Q: The target is the Activator of Hsp90 ATPase homologue 1/2-like C-terminal domain-containing protein from Pseudoclavibacter.

Target sequence: MFTPSIDISVRIKAPAELIWQALVDEDLRELWWADSEFKTKRGAKITARSLRPGKKKPRITTGNITKIDAPEELHFTWKTKSGDFETDVVLIVVQQKDKKSKVRVLEQGFPRGDYAEIHVAKYRDGWREHLLQLQELFEDGPGRKLATNSLKNA

Starting minibinder: MRFSQNEVRSPAELAQDRRYIRVFRKMTEKARDAGDRAGMRLLLAEFLSARPPPQVVAELLRIARELA

A model of the two together, with the target as the first chain:
Amino acid sequence: MFTPSIDISVRIKAPAELIWQALVDEDLRELWWADSEFKTKRGAKITARSLRPGKKKPRITTGNITKIDAPEELHFTWKTKSGDFETDVVLIVVQQKDKKSKVRVLEQGFPRGDYAEIHVAKYRDGWREHLLQLQELFEDGPGRKLATNSLKNA
Amino acid sequence: MRFSQNEVRSPAELAQDRRYIRVFRKMTEKARDAGDRAGMRLLLAEFLSARPPPQVVAELLRIARELA
């Protein structure tokens, strides 16, 4: 019997350095990972709020950043406020070609059982939505220029 | 970021529109405070290039004039 996990990826037509900048710049991050709050610093608290269909209150997820390997990896713990378990997440940006990268989200540490399977599916859908918005930011939006400008001013 | 061109926008699309406008304002204010007039013009051009809905375009232009 194996434990559930998340392992999803998207390809994005942008250099890894620019995609990383969209992660660390709080203004750019709002365009693809709305209602997240964190500084990109080891040990920092990370919080996200997600809308829940048909619910008055958002799902609140919190954790702490455990490792930063810029411009490639962000590691953090992840737990819902009402949750009974904590997972580990790795967000990975890998440059594959001059103007093409892959962004991968790995999440491990879900408990076994049907209860966890339902939560894994919801978490996966949430990450998939964020990764698709990040892809669209660069491929169908202002992401490349905004991230270039952000790097220039950093 | 891809915008629907439908005239009737869902609550989720409206929330996205508001975030887009809010981020534009914040970034443009930072450029203004830094004296970066070329950067302010670049920001407007880039946010418009995503072809946001007409009501969002109107808001971006209004903000650009306000902060000019």

A: All structures and binding outcomes here are computed predictions, not measurements.

Q: What does K26E/M27R do to the starting binder?

A: In the binder's first helix, Lys26 forms a salt bridge with target Asp27, while Met27 rests against target Asp27, Leu28 and Leu146. The variant is expected to be a much weaker binder, and it has no reliable pose. Glutamate may repel Asp27, and arginine may bring charge into a hydrophobic patch, but their effects cannot be separated.

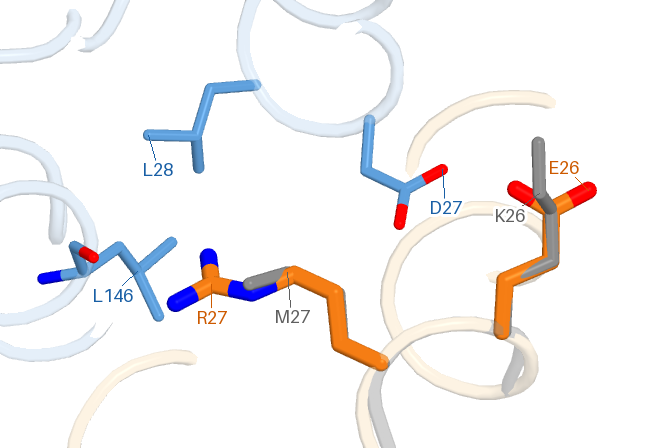
K26E/M27R is shown near target Asp27, Leu28 and Leu146, with old side chains gray, new ones orange and target residues blue. Only one of the repeated predictions is pictured each time, with dashes for its possible hydrogen bonds; the text follows the consensus of the predictions, so the two can differ.

Q: What about V23A/E46R?

A: Binder Val23, in the first helix, sits against target Asp27, Glu30 and Leu31; binder Glu46, in the second, touches target Lys145. The predicted effect is strongly negative, leaving the binder's placement uncertain. Alanine may leave a gap, and arginine may repel Lys145.

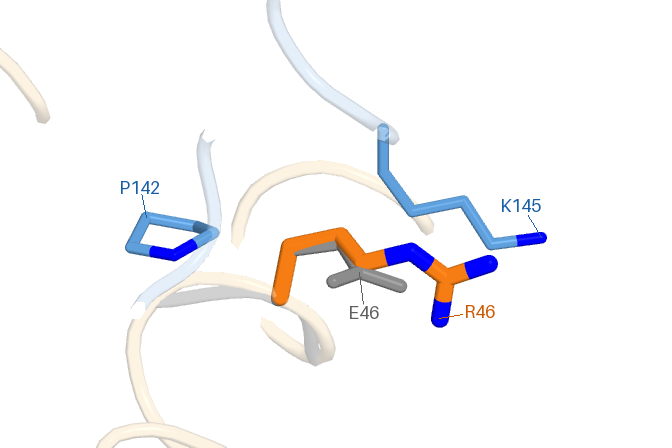
E46R is shown with target Pro142 and Lys145.

Q: And K26R alone?

A: This replaces the lysine paired with target Asp27. It is predicted to strengthen binding greatly, and the variant becomes the parent sequence, the best so far and the basis for further substitutions. Binder Arg26 forms salt bridges with both Asp27 and Glu30 of the target, probably because its broad guanidinium group can span neighboring carboxylates.

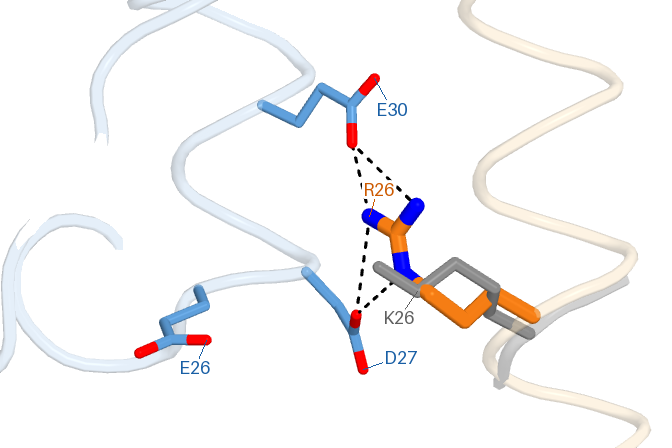
K26R is shown with target Glu26, Asp27 and Glu30.

Q: How does R22P/E46W compare with that?

A: Binder Arg22 pairs with target Glu30. Binder Glu46 now touches target Lys145 and Leu146 and hydrogen bonds to Asn149. The result is a large predicted loss, with no dependable pose. Proline removes a charge and may distort the first helix, while tryptophan may be too bulky.

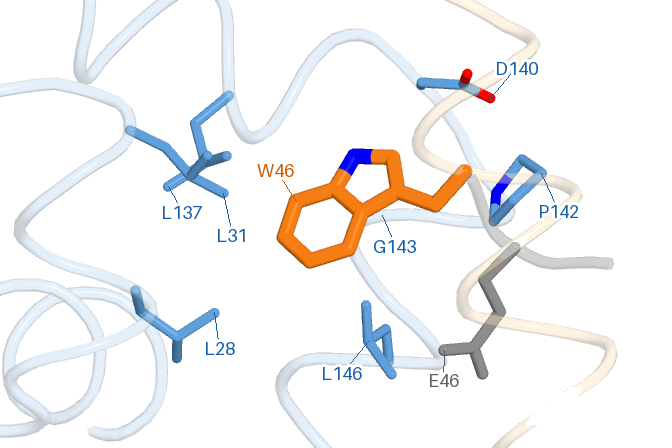
E46W is shown with target residues including Leu137, Pro142 and Leu146.

Q: What happens with R22K/R26K?

A: Both binder arginines pair with target Glu30, and Arg26 also reaches target Asp27. This variant is expected to be a weaker binder. Its Lys22 only grazes Glu30, and its Lys26 keeps just the Asp27 bridge. Two lysines apparently cover this acidic patch less well, despite carrying the same charge.

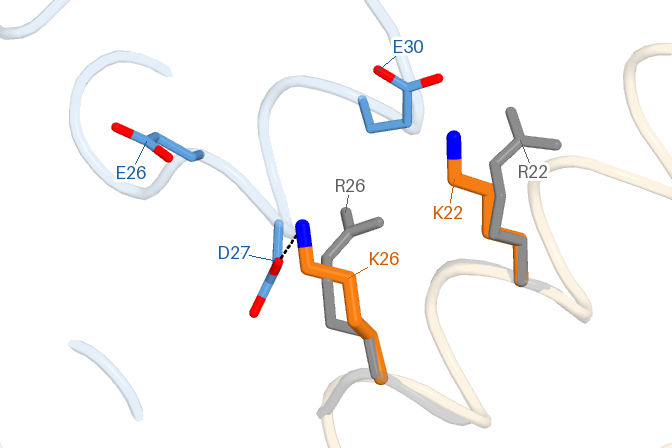
R22K/R26K is shown with target Glu26, Asp27 and Glu30.

Q: And K30R/A34R, farther along the first helix?

A: Binder Lys30 forms a salt bridge with target Asp27, while binder Ala34 has no consistent partner. The predicted effect is positive, so both substitutions join K26R in the parent sequence. Arg30 bridges target Asp25 and Asp27, and Arg34 lies against target Asn153 and hydrogen bonds to it. Greater reach may extend the interface, though neither substitution can be credited alone.

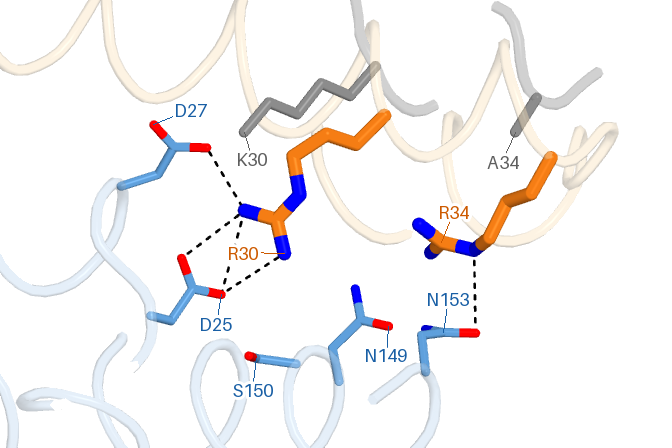
K30R/A34R is shown with target Asp25, Asp27, Asn149, Ser150 and Asn153.

Q: What does R26K/E46Q do?

A: Here binder Arg26 rests on target Asp27 and pairs with its charge, and binder Glu46 touches target Lys145 and Leu146. The pair is predicted to weaken binding sharply. Lys26 has no steady contact, and Gln46 retains only Leu146. The binder shifts, its Arg19 no longer lying against target Glu30 nor its Arg34 against Asn153. Losing the salt bridge may loosen the whole helix, although glutamine could contribute.

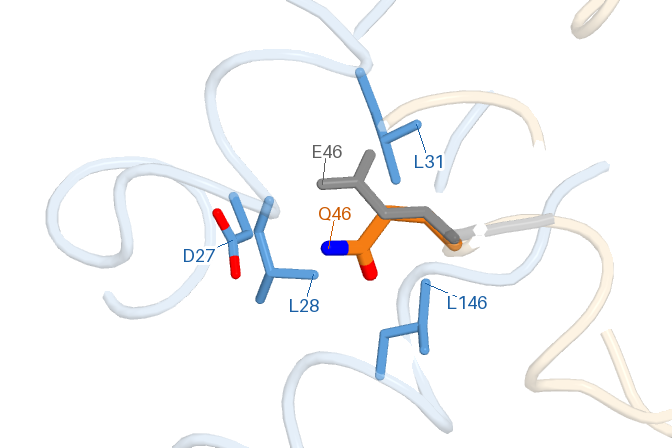
E46Q is shown with target Asp27, Leu28, Leu31 and Leu146.

Q: How does R19H fare?

A: Binder Arg19, in the first helix, lies against target Glu30 and Ala34. The substitution is predicted to be deleterious. His19 keeps both contacts and adds a hydrogen bond to Glu30, so local contacts do not explain the result. Elsewhere the picture is mixed: binder Glu46 gains a salt bridge to target Lys145, for example, while binder Arg30 loses its bridge to Asp25.

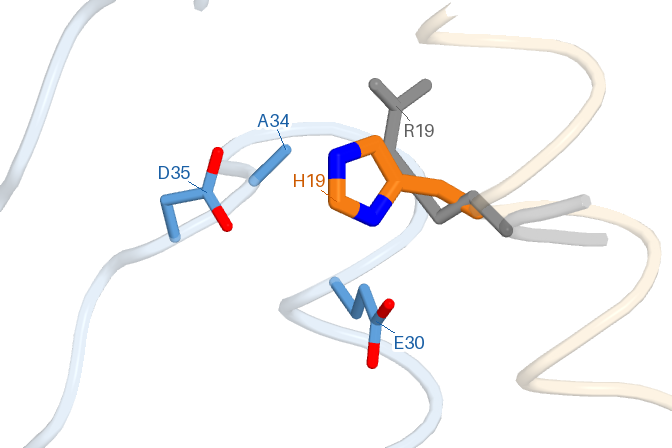
R19H is shown with target Glu30, Ala34 and Asp35.

Q: What about V23F?

A: Binder Val23 nestles among target Asp27, Glu30 and Leu31. Phenylalanine brings a large predicted loss, and no convincing pose emerges. The ring probably needs more room than this site offers.

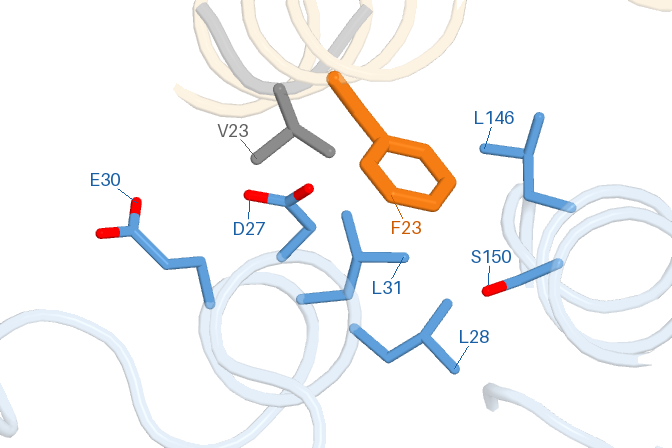
V23F is shown with target residues including Asp27, Glu30 and Leu31.

Q: And G39R/F47V, in the second helix?

A: Binder Gly39 just brushes target Asn149, and binder Phe47 sits on target Leu146. The predicted effect is strongly negative. Arg39 reaches target Asn153, but Val47 scarcely meets Leu146. Other contacts rearrange: binder Phe3 and Tyr20 meet target Pro142, while binder Met27 loses Leu28 and Arg34 stops resting on Asn153. Valine may be too short, or Arg39 may compete with Arg34.

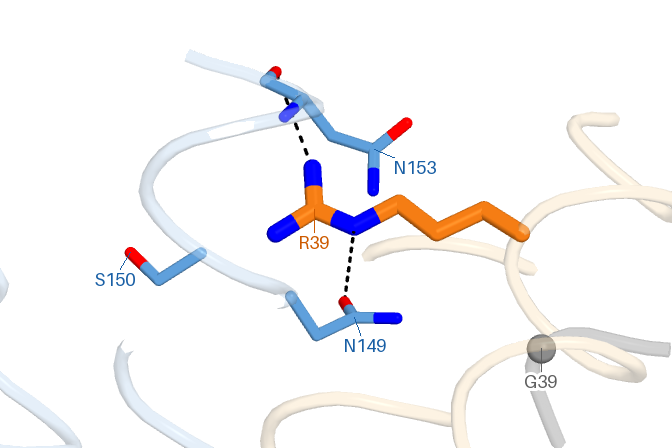
G39R is shown with target Asn149, Ser150 and Asn153.

Q: What does F47I do?

A: It replaces the same ring on target Leu146. The substitution is predicted to be neutral, and the parent sequence keeps phenylalanine. Ile47 still contacts Leu146, with some packing gained and lost elsewhere. This suggests that a sufficiently large aliphatic side chain can stand in for the ring.

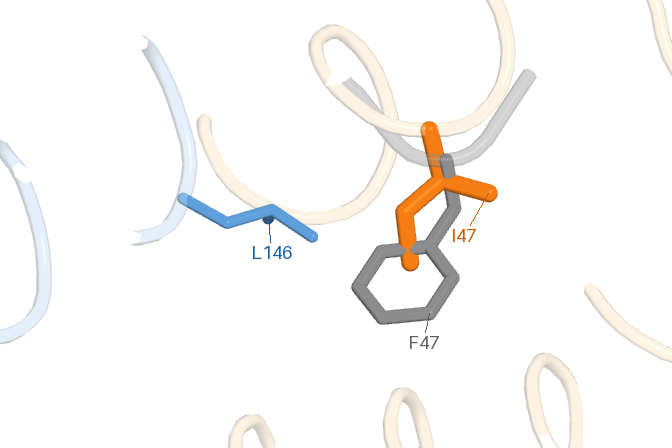
F47I is shown with target Leu146.

Q: What happens with R22K/E46I?

A: Binder Arg22 pairs with target Glu30, and binder Glu46 lies against target Lys145 and Leu146. The variant is expected to be a stronger binder and becomes the parent sequence. Lys22 keeps the salt bridge and Ile46 keeps both contacts. Binder Met27 regains target Leu146, though binder Arg30 loses its Asp25 bridge. Isoleucine plausibly suits the leucine and the lysine's hydrocarbon stem, but its contribution is not isolated.

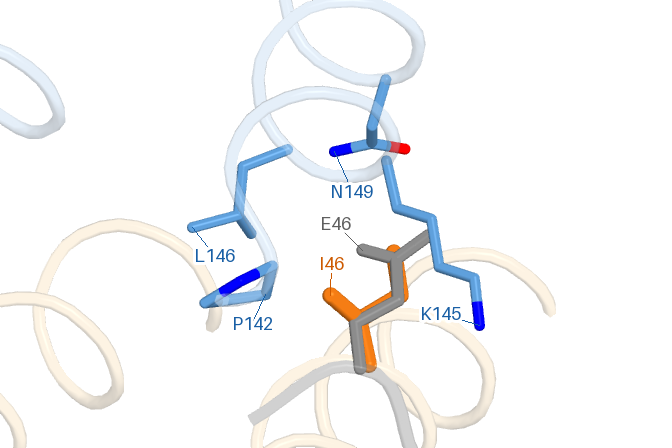
E46I is shown with target Pro142, Lys145, Leu146 and Asn149.

Q: How about I46R/F47D?

A: Binder Ile46 and Phe47 both touch target Leu146, and Ile46 also meets target Lys145. The pair is predicted to be highly deleterious, with no well-defined pose. Covering a leucine with charged groups is probably costly, and arginine again sits near a like charge.

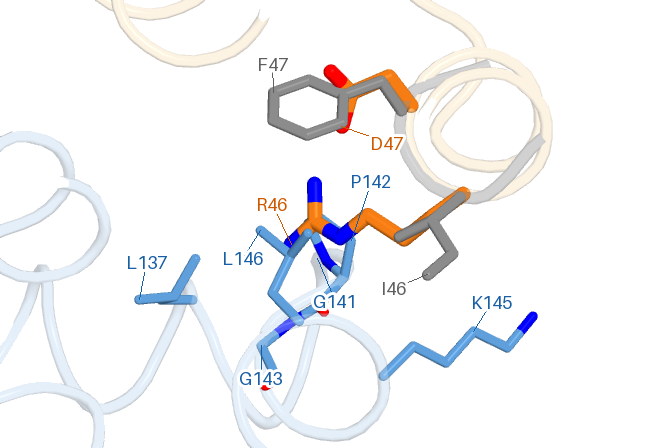
I46R/F47D is shown with target residues including Pro142, Lys145 and Leu146.

Q: And M1E/R26Y?

A: Binder Met1, in a loop, touches target Leu31 and shares a backbone hydrogen bond with target Glu136. Binder Arg26 now simply rests on target Asp27. The variant is expected to be a far weaker binder and cannot be placed reliably. Glutamate may suit neither Leu31 nor the acidic Glu136, while tyrosine removes a positive charge beside Asp27; either could be responsible.

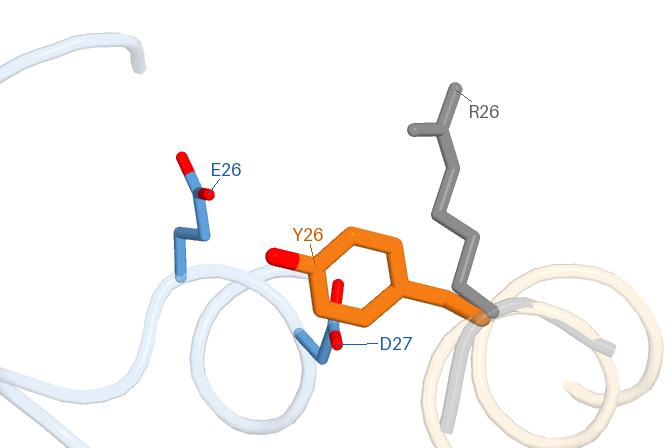
R26Y is shown with target Glu26 and Asp27.

Q: What does R19N/F47Y do?

A: Binder Arg19 contacts target Glu30 and Ala34, and binder Phe47 contacts target Leu146. The predicted loss is large, and the pose is unresolved. Asparagine lacks arginine's reach and charge, and tyrosine's hydroxyl may fit poorly in nonpolar surroundings.

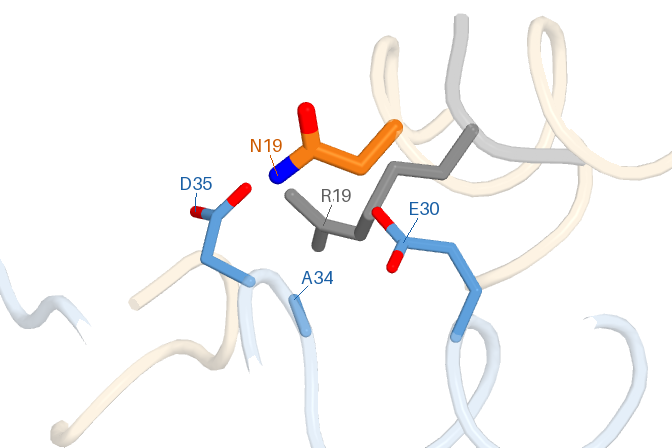
R19N is shown with target Glu30, Ala34 and Asp35.

Q: What about M27N?

A: Binder Met27 lies against target Asp27, Leu28 and Leu146. The substitution is predicted to weaken binding greatly. The binder adopts a different pose, with Asn27 touching target Leu28 and hydrogen bonding to Gln21 and Asp25. Those bonds apparently cannot replace a hydrophobic side chain spanning both leucines.

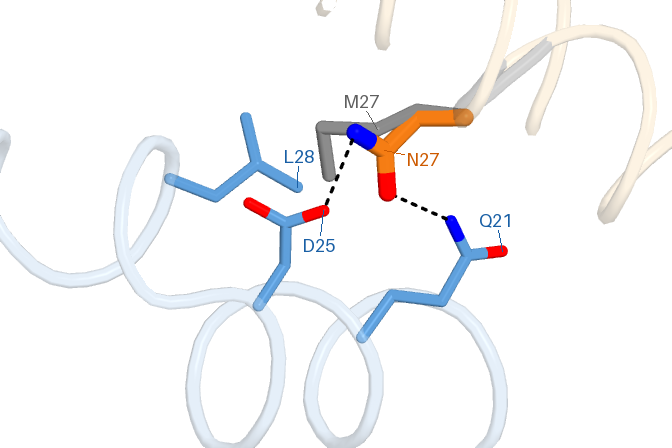
M27N is shown with target Gln21, Asp25 and Leu28.

Q: And M27Q/R30A?

A: This replaces the same methionine on the target's leucines, along with binder Arg30, which pairs with target Asp27. The predicted effect is strongly negative, again with a different pose. Gln27 hydrogen bonds to target Gln21 and Asp25 and touches Leu28, while Ala30 finds no lasting partner. Glutamine is close to methionine in length, so polarity may be the problem, though the missing salt bridge could also matter.

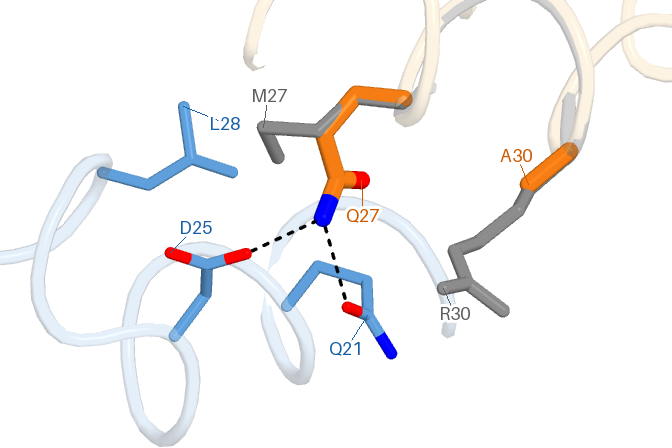
M27Q/R30A is shown with target Gln21, Asp25 and Leu28.

Q: Which variant ranks highest overall?

A: The one carrying R22K/K26R/K30R/A34R/E46I. It is expected to be a much stronger binder than the start, and its interface is predicted with confidence.

Its sequence: MRFSQNEVRSPAELAQDRRYIKVFRRMTERARDRGDRAGMRLLLAIFLSARPPPQVVAELLRIARELA

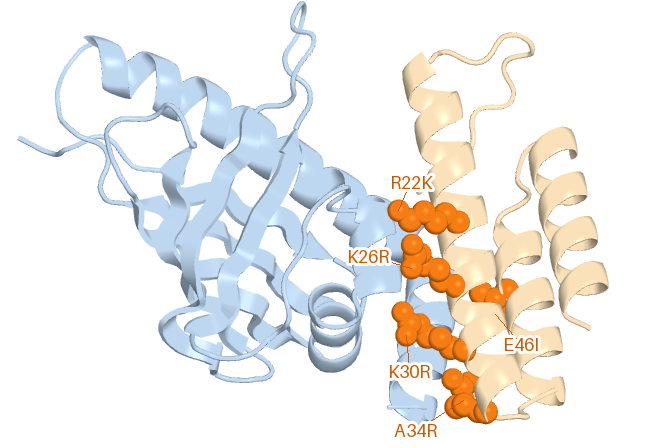
The whole complex is shown with the target pale blue, the binder pale orange and side chains that differ from the start as orange spheres.

Q: What does this target want from a binder?

A: The predictions favor a hydrophobic center flanked by positive charge. At the center, binder position 23 suits a compact valine against target Leu31, and position 27 a methionine spanning target Leu28 and Leu146. The second helix covers Leu146 with isoleucine at 46 and phenylalanine or isoleucine at 47. Binder Met1 also covers Leu31.

Along the first helix, they favor arginine at 19, 26 and 30 and lysine or arginine at 22, facing target Asp27 and Glu30, with binder Arg34 reaching target Asn153. The preferences at 22, 30, 34 and 46 rest on paired substitutions and are less certain.

The predictions argue most directly against a bulky ring at 23, a polar side chain at 27 and histidine at 19. Paired substitutions also caution against proline in the first helix, acidic residues facing the target's carboxylates, arginine at 46, and small or polar side chains at 47.